Student: How does a binder grip a site where exposed strands mix aromatic and aliphatic side chains with both kinds of charge? The target is a PqqD family peptide modification chaperone from a Candidatus Aenigmatarchaeota archaeon, and the binder is a nanobody, numbered sequentially along its chain.

Target: MLENKKPLLAKNLKIIEYVGILYATFDGERIWEIDRGTYAVMRMCDGKKTVKEIAKEIAEKIDSTVEDVLPTLERILTDLEKHKFITFL

Starting nanobody: EVQLVESGGGLVQPGGSLRLSCTASGMDISTSQVGWYRQAPGNQRELAATILRDNSLYYADSVKGRFTISRDKNTVYLQMNSLKPEDTAVYYCHLIPRLSRYEYRLYWGQGTQVTVSS

The predicted pose of the binder on its target:
């Protein structure tokens, strides 16, 4: 169950900005555009919070429910893990 | 492999002009974000001019009205007029071509020296 896993941001991942656009990169040469919402999720990936706990924090901030937030959050985290920007503990 | 060849730097008197070129061999940059950064000794590298992906232009306040960025298919240019001693720096071309939907490749030139000396 993904919701019980603890996402951890890759230690060697860097976030850079060029003229208002955020990019994630490991080597400063291959860069991946990320939106501000995805960046906010990445900052919550401390290896201590579960996916469900992160969803709860987001739901409280945007006046929504965990049920409504969780599918989108899991999709974001799955994409991040596919690119090795996070790992699940 | 994309290679960047910078040219056009040099020594010029205040009030003079220089035209920098950066050619990206083997790549069409007509839709890429392209630009010029500069770094004076002891300072951080700073943006001077850029063409954004939507073709809008950005200039740092310190160069606005004096510098003009332009490009063709594989070359980005910086026309520098009314040069001042403060413009003395190493100028780096900067390209961010798109590889796929969300993936880009960042290229930096090796730099070309511009010296404006009274």
């Amino acid at each position: 169950m993904l919701e019980n896993k603890k996402p951890l941001l890759a230690k060697n991942l860097k976030i850079i900005e060029y003229v208002g656009i955020l990019y994630a990169t490991f080597d400063g040469e291959r860069i991946w555009e990320i939106d501000r919402g995805t960046y906010a999720v990445m900052r919550m990936c401390d290896g201590k919070k579960t996916v469900k706990e992160i969803a709860k924090e987001i739901a409280e901030k945007i006046d929504s429910t965990v049920e409504d937030v969780l599918p989108t959050l899991e999709r974001i985290l799955t994409d991040l893990e596919k690119h090795k920007f996070i790992t699940f503990l | 492999e994309v290679q960047l060849v910078e040219s056009g730097g040099g020594l010029v008197q205040p009030g003079g002009s220089l035209r920098l070129s950066c050619t990206a061999s083997g790549m069409d940059i007509s839709t890429s974000q392209v630009g010029w950064y500069r770094q004076a000794p002891g300072n951080q590298r700073e943006l001077a001019a850029t063409i954004l992906r939507d073709n809008s232009l950005y200039y740092a306040d310190s160069v606005k009205g004096r510098f003009t960025i332009s490009r063709d298919k594989n070359t980005v240019y910086l026309q520098m007029n009314s040069l001042k001693p403060e413009d003395t720096a190493v100028y780096y071309c900067h390209l961010i071509p798109r590889l796929s939907r969300y993936e880009y490749r960042l290229y930096w030139g090796q730099g070309t020296q511009v010296t404006v000396s009274s």

Tutor: It must cover greasy surface while giving buried polar groups partners. Here CDR3 pairs its backbone with the target's Glu29, Ile31 and Glu33, while CDR2 lies against the target's Val19. All structures and binding effects are computed predictions, not measurements.

Student: What happens in the nanobody's CDR3 with tryptophan in place of Tyr102, aspartate in place of Glu103 and serine in place of Arg105?

Tutor: The modelled interaction gets much weaker, and no reliable complex emerges. Glu103 and Arg105 form salt bridges with the target's Arg30 and Glu29, so shortening both may be costly.

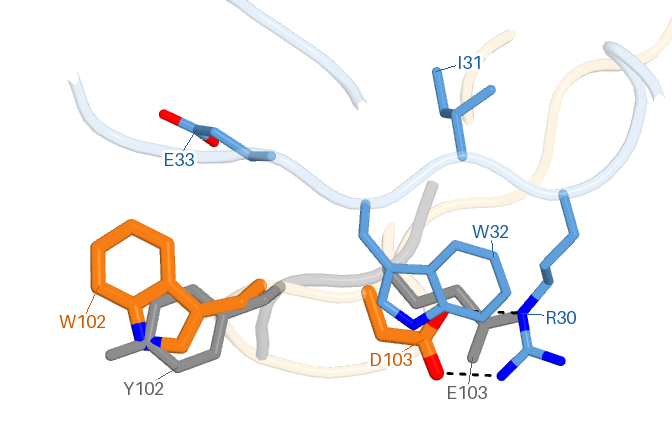
Aspartate in place of Glu103 and tryptophan in place of Tyr102 near target Arg30, Trp32 and Glu33, with old side chains gray, new ones orange and the target blue. In every panel, a dashed line is a polar contact in that particular model; the discussion ignores those that don't recur across predictions.

Student: And arginine in place of Tyr102 alone?

Tutor: The modelled interaction strengthens, making this the current lead. The backbone hydrogen bond to target Glu33 persists and no new contact appears, though a positive charge plausibly suits the acidic surroundings.

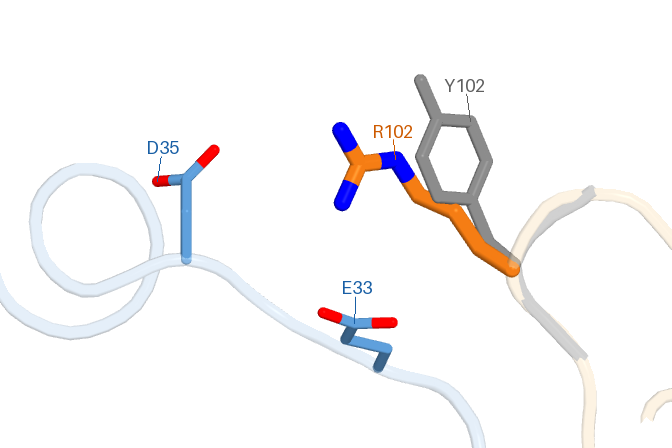
Arginine in place of Tyr102 near target Glu33 and Asp35.

Student: What about aspartate in place of Thr31 in CDR1, tyrosine in place of Arg102 and alanine in place of Leu106 in CDR3?

Tutor: This variant is predicted to bind more weakly. Alanine keeps the backbone bond to target Glu29 but loses leucine's packing against it, Tyr18 and Ile31. Undoing the arginine probably hurts too; binder position 31 makes no lasting contact either way.

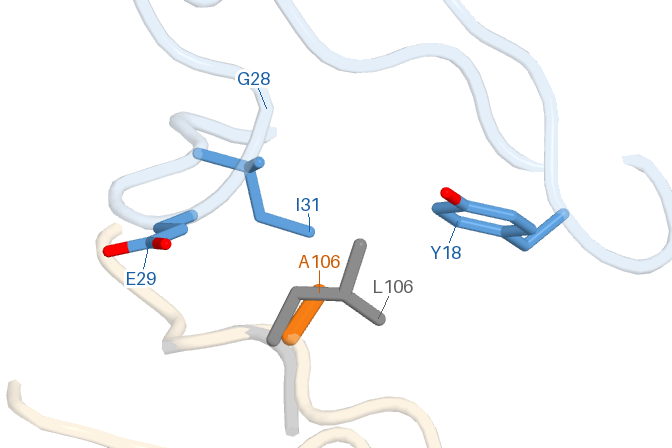
Alanine in place of Leu106 near target Tyr18, Glu29 and Ile31.

Student: Suppose CDR2 takes phenylalanine in place of Leu52 and asparagine in place of Arg53, with leucine in place of Ile96 in CDR3?

Tutor: The modelled interaction weakens. Phenylalanine still covers target Val19, and Leu96 shifts from target Tyr18 to Ile31. Asparagine loses arginine's hydrogen bond to target Tyr23 and salt bridge to Glu33, a likely cost.

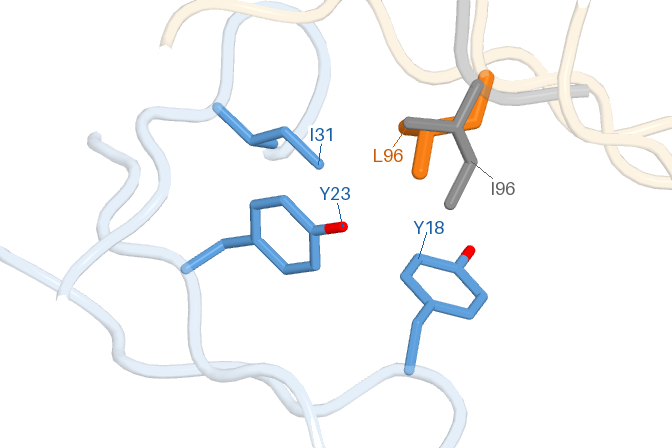
Leucine in place of Ile96 near target Tyr18, Tyr23 and Ile31.

Student: How about glutamine in place of Ile96, arginine in place of Glu103 and phenylalanine in place of Tyr104?

Tutor: Predicted binding is far weaker, with no dependable pose. Arginine would face the target's Arg30, suggesting repulsion, but the other edits also alter contacts with target Tyr18 and Glu33.

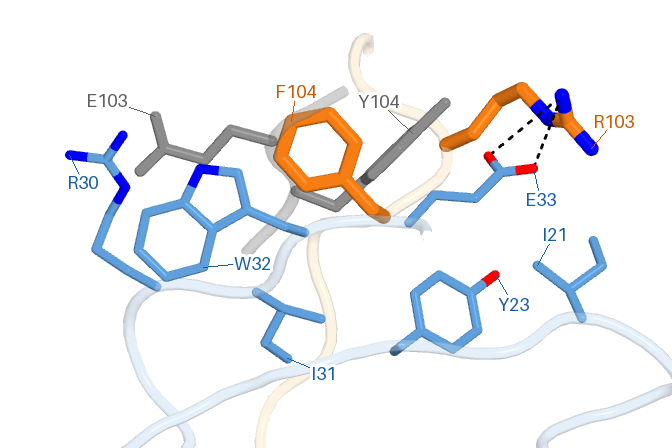
Phenylalanine in place of Tyr104 and arginine in place of Glu103 near target Tyr23, Arg30 and Glu33.

Student: What of glycine in place of Asn55 in CDR2, tyrosine in place of Arg105 and glutamine in place of Leu106?

Tutor: The modelled interaction gets stronger, and all three edits enter the current lead. Tyr105 trades a salt bridge with target Glu29 for packing on Arg30. Gln106 still lies against target Tyr18 and Ile31, while its amide adds hydrogen bonds to Tyr18 and the Gly28 backbone. Gly55 has no steady contact, and the credit cannot be divided.

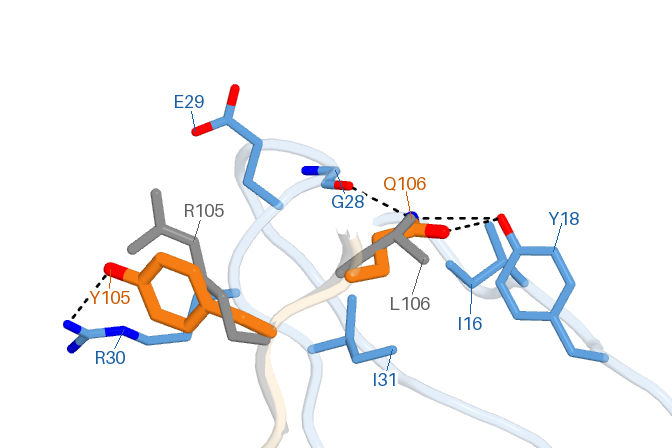
Glutamine in place of Leu106 and tyrosine in place of Arg105 near target Tyr18, Gly28 and Arg30.

Student: And glycine in place of Ser100, in CDR3?

Tutor: The modelled interaction is essentially unchanged, so the current lead stays. Neither residue holds onto the target, although binder Tyr58 now reaches target Val19.

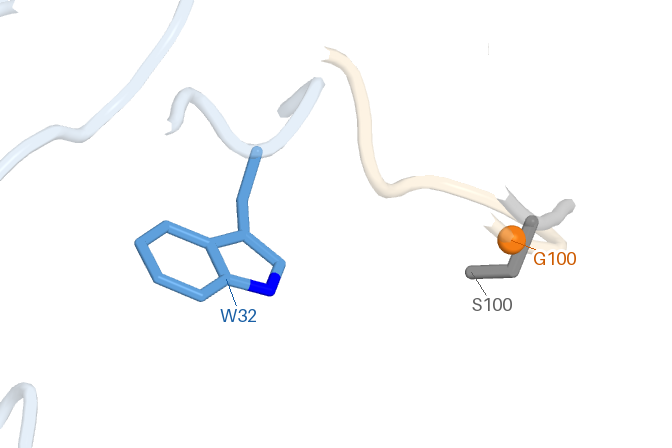
Glycine in place of Ser100 near target Trp32.

Student: What about tryptophan in place of Ser100, isoleucine in place of Arg102 and aspartate in place of Tyr105?

Tutor: Predicted binding weakens sharply, leaving no trustworthy pose. In the current lead, Arg102 also forms a salt bridge with Asp79 on a target helix, which isoleucine cannot do. Aspartate would also bring negative charge near target Glu29.

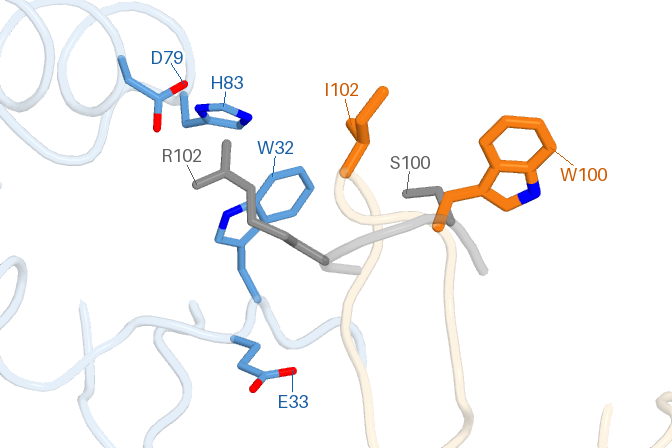
Isoleucine in place of Arg102 and tryptophan in place of Ser100, laid onto the earlier pose near target Trp32 and Asp79.

Student: Then tryptophan in place of Ile96, leucine in place of Arg102 and serine in place of Tyr105?

Tutor: Again the modelled interaction is much weaker and the placement uncertain. The edits remove the charge facing target Asp79 and the ring on Arg30, and tryptophan may crowd target Tyr18.

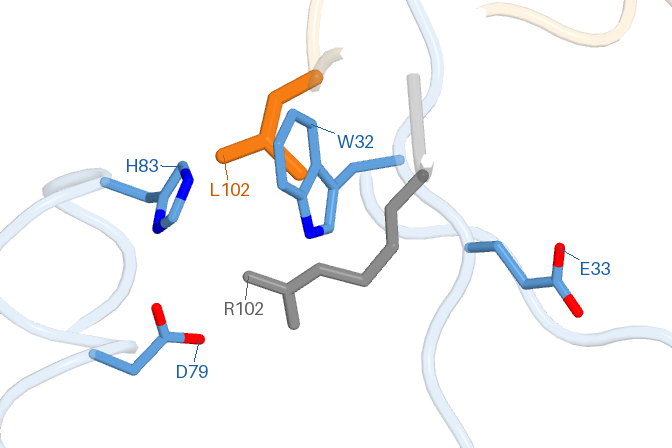
Leucine in place of Arg102, laid onto the earlier pose near target Glu33 and Asp79.

Student: What follows from aspartate in place of Gln33 in CDR1, methionine in place of Tyr58 in CDR2 and glycine in place of Ser100?

Tutor: Predicted binding holds about level, and the current lead stays. Gln33 grazes target Tyr18, Val19, Ile21 and Tyr23, whereas aspartate only brushes Tyr23. Methionine adds packing on target Val19.

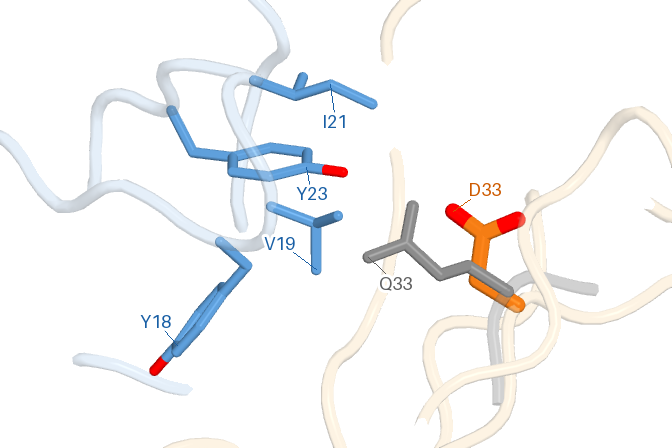
Aspartate in place of Gln33 near target Tyr18, Val19, Ile21 and Tyr23.

Student: And proline in place of Gln33, phenylalanine in place of Leu52 and phenylalanine in place of Tyr104?

Tutor: The modelled interaction becomes far weaker, without a credible pose. Proline may distort the nanobody's backbone, but the larger ring by target Val19 and the lost hydroxyl by target Glu33 confound that reading.

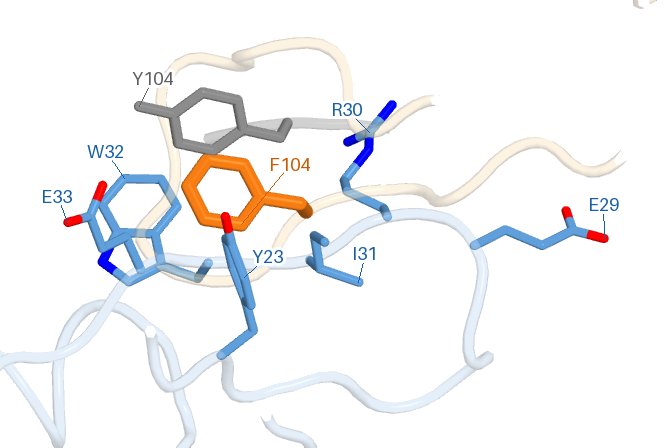
Phenylalanine in place of Tyr104, laid onto the earlier pose near target Tyr23, Ile31 and Glu33.

Student: What does aspartate in place of Gln33 do by itself?

Tutor: It greatly weakens the modelled interaction. Aspartate settles against target Tyr18, which gains contacts with binder Tyr37 and Thr50 but loses its hydrogen bond and packing with Gln106. The earlier companions, Met58 and Gly100, apparently offset this edit, though how is unclear.

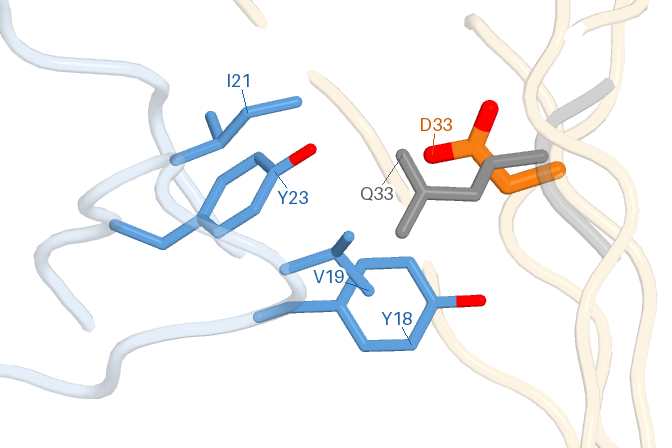
Aspartate in place of Gln33 beside target Tyr18 and Val19.

Student: How about isoleucine in place of Gln33, tyrosine in place of Arg102 and arginine in place of Tyr105?

Tutor: A much weaker interaction is predicted. Isoleucine also presses on target Tyr18, which loses binder Gln106 and Trp108. The salt bridge to target Asp79 disappears, and restoring the one to Glu29 evidently does not compensate.

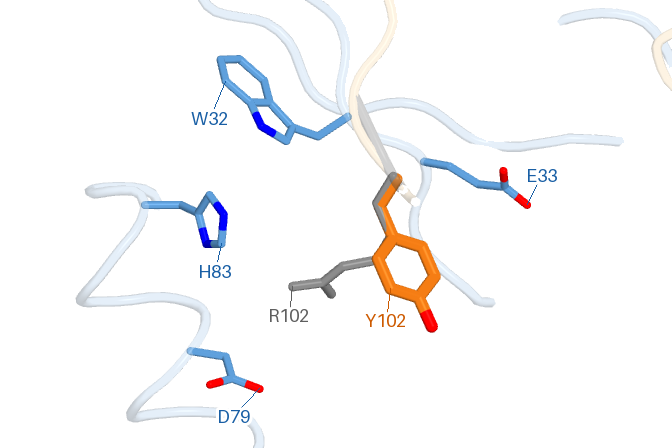
Tyrosine in place of Arg102 near target Trp32, Glu33 and Asp79.

Student: What about histidine in place of Arg102, aspartate in place of Glu103 and phenylalanine in place of Tyr105?

Tutor: The modelled interaction gets weaker. Aspartate keeps the salt bridge to target Arg30, and phenylalanine packs against Glu29 and Arg30. Histidine touches target Trp32 but gives up the Asp79 bridge, perhaps the main loss.

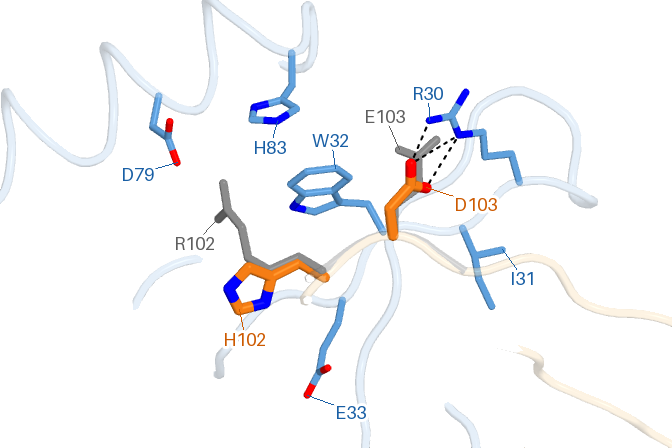
Histidine in place of Arg102 and aspartate in place of Glu103 near target Arg30, Trp32 and Asp79.

Student: And valine in place of Leu52, proline in place of Ser100 and arginine in place of Tyr104?

Tutor: Predicted binding is much weaker, and no convincing complex forms. Arginine would put a charge where a ring covers target Tyr23 and Ile31; valine shortens the reach toward Val19, and proline constrains the loop.

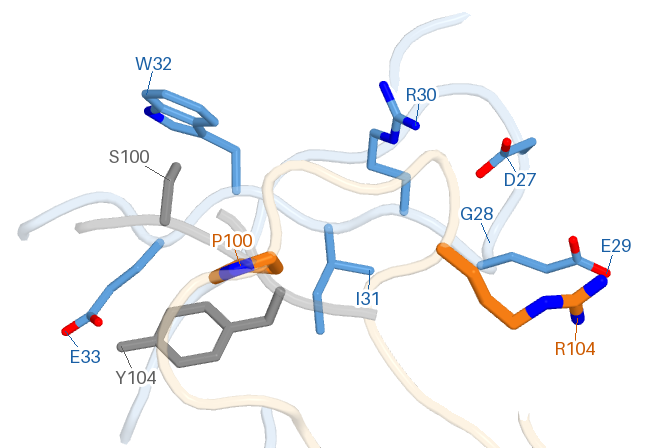
Arginine in place of Tyr104 and proline in place of Ser100, laid onto the earlier pose near target Ile31 and Glu33.

Student: What of valine in place of Ile96, threonine in place of Arg102 and leucine in place of Glu103?

Tutor: The modelled interaction weakens drastically, with no settled pose. Removing the charged partners of both Asp79 and Arg30 on the target is a plausible cause.

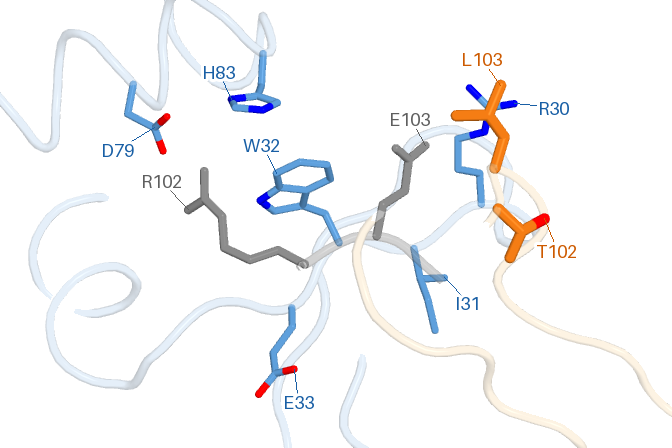
Leucine in place of Glu103 and threonine in place of Arg102, laid onto the earlier pose near target Arg30 and Asp79.

Student: Suppose CDR3 takes valine in place of Ile96, alanine in place of Pro97 and phenylalanine in place of Tyr104?

Tutor: The modelled interaction grows stronger, and this becomes the current lead. Valine packs on target Tyr23 where isoleucine met Tyr18. Phenylalanine loses the hydrogen bond to target Glu33 but packs against it, Tyr23 and Ile31, so the hydroxyl is dispensable here. Ala97 makes no steady contact but may let the loop adjust; no edit is isolated.

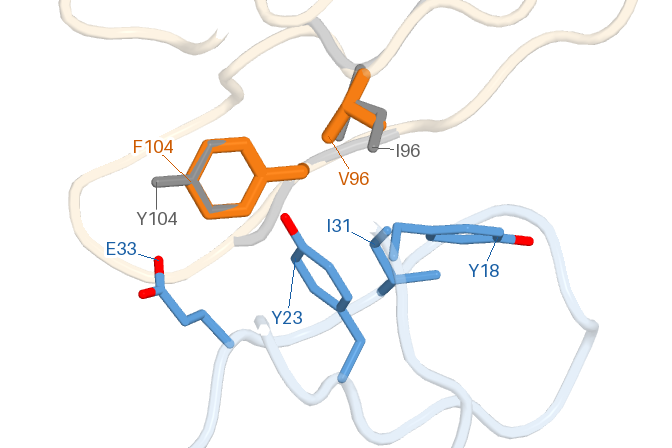
Phenylalanine in place of Tyr104 and valine in place of Ile96 near target Tyr18, Tyr23 and Ile31.

Student: And proline in place of Leu99, in CDR3?

Tutor: Far weaker binding is predicted. Neither residue steadily touches the target, but binder Tyr105 loses its packing on target Glu29. The contacts explain little; proline may bend the loop unfavorably.

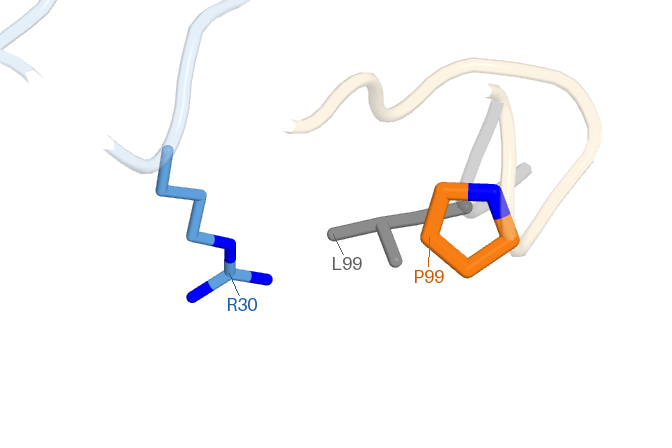
Proline in place of Leu99 near target Arg30.

Student: What about lysine in place of Glu103?

Tutor: The modelled interaction gets much weaker, and the pose becomes unreliable. Glutamate pairs with target Arg30 and rests on Trp32, so this lone charge reversal probably turns attraction into repulsion.

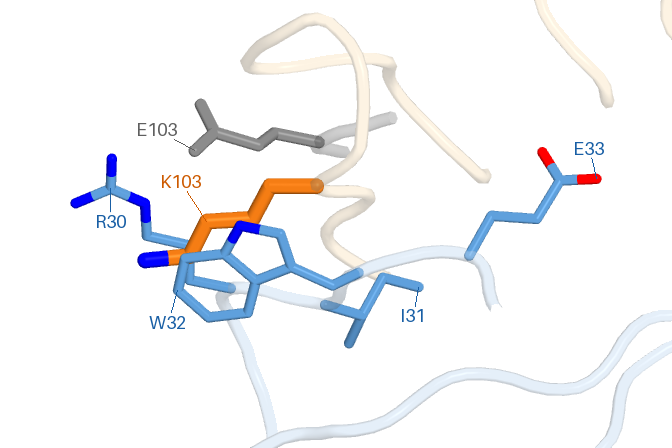
Lysine in place of Glu103, laid onto the earlier pose near target Arg30 and Trp32.

Student: Which design comes out best?

Tutor: The current lead, carrying Gly55, Val96, Ala97, Arg102, Phe104, Tyr105 and Gln106. Its modelled interaction is far stronger than the starting design's, and its interface is confidently predicted.

Final nanobody: EVQLVESGGGLVQPGGSLRLSCTASGMDISTSQVGWYRQAPGNQRELAATILRDGSLYYADSVKGRFTISRDKNTVYLQMNSLKPEDTAVYYCHLVARLSRREFYQYWGQGTQVTVSS

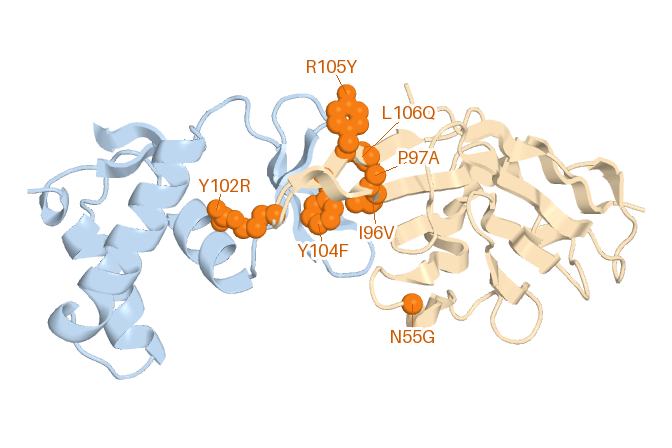
The whole final complex, with the target pale blue, the binder pale orange and side chains that differ from the start as orange spheres.

Student: So what does this target want?

Tutor: The predictions favor a CDR3 that pairs its backbone with target Glu29, Ile31 and Glu33, with binder Arg102 facing target Asp79 and Glu103 facing Arg30. They favor an aromatic ring at binder position 104 over target Tyr23 and Ile31, with a small aliphatic residue at 96 beside it. They also favor, as a combination, a ring at 105 on target Arg30 and glutamine at 106 bonding to Tyr18 and Gly28. In CDR2, the best model keeps Leu52 on target Val19 and Arg53 paired with Glu33. They disfavor positive charge at binder position 103, proline at 99, giving up Arg102, and edits at binder position 33 that pull target Tyr18 away from Gln106.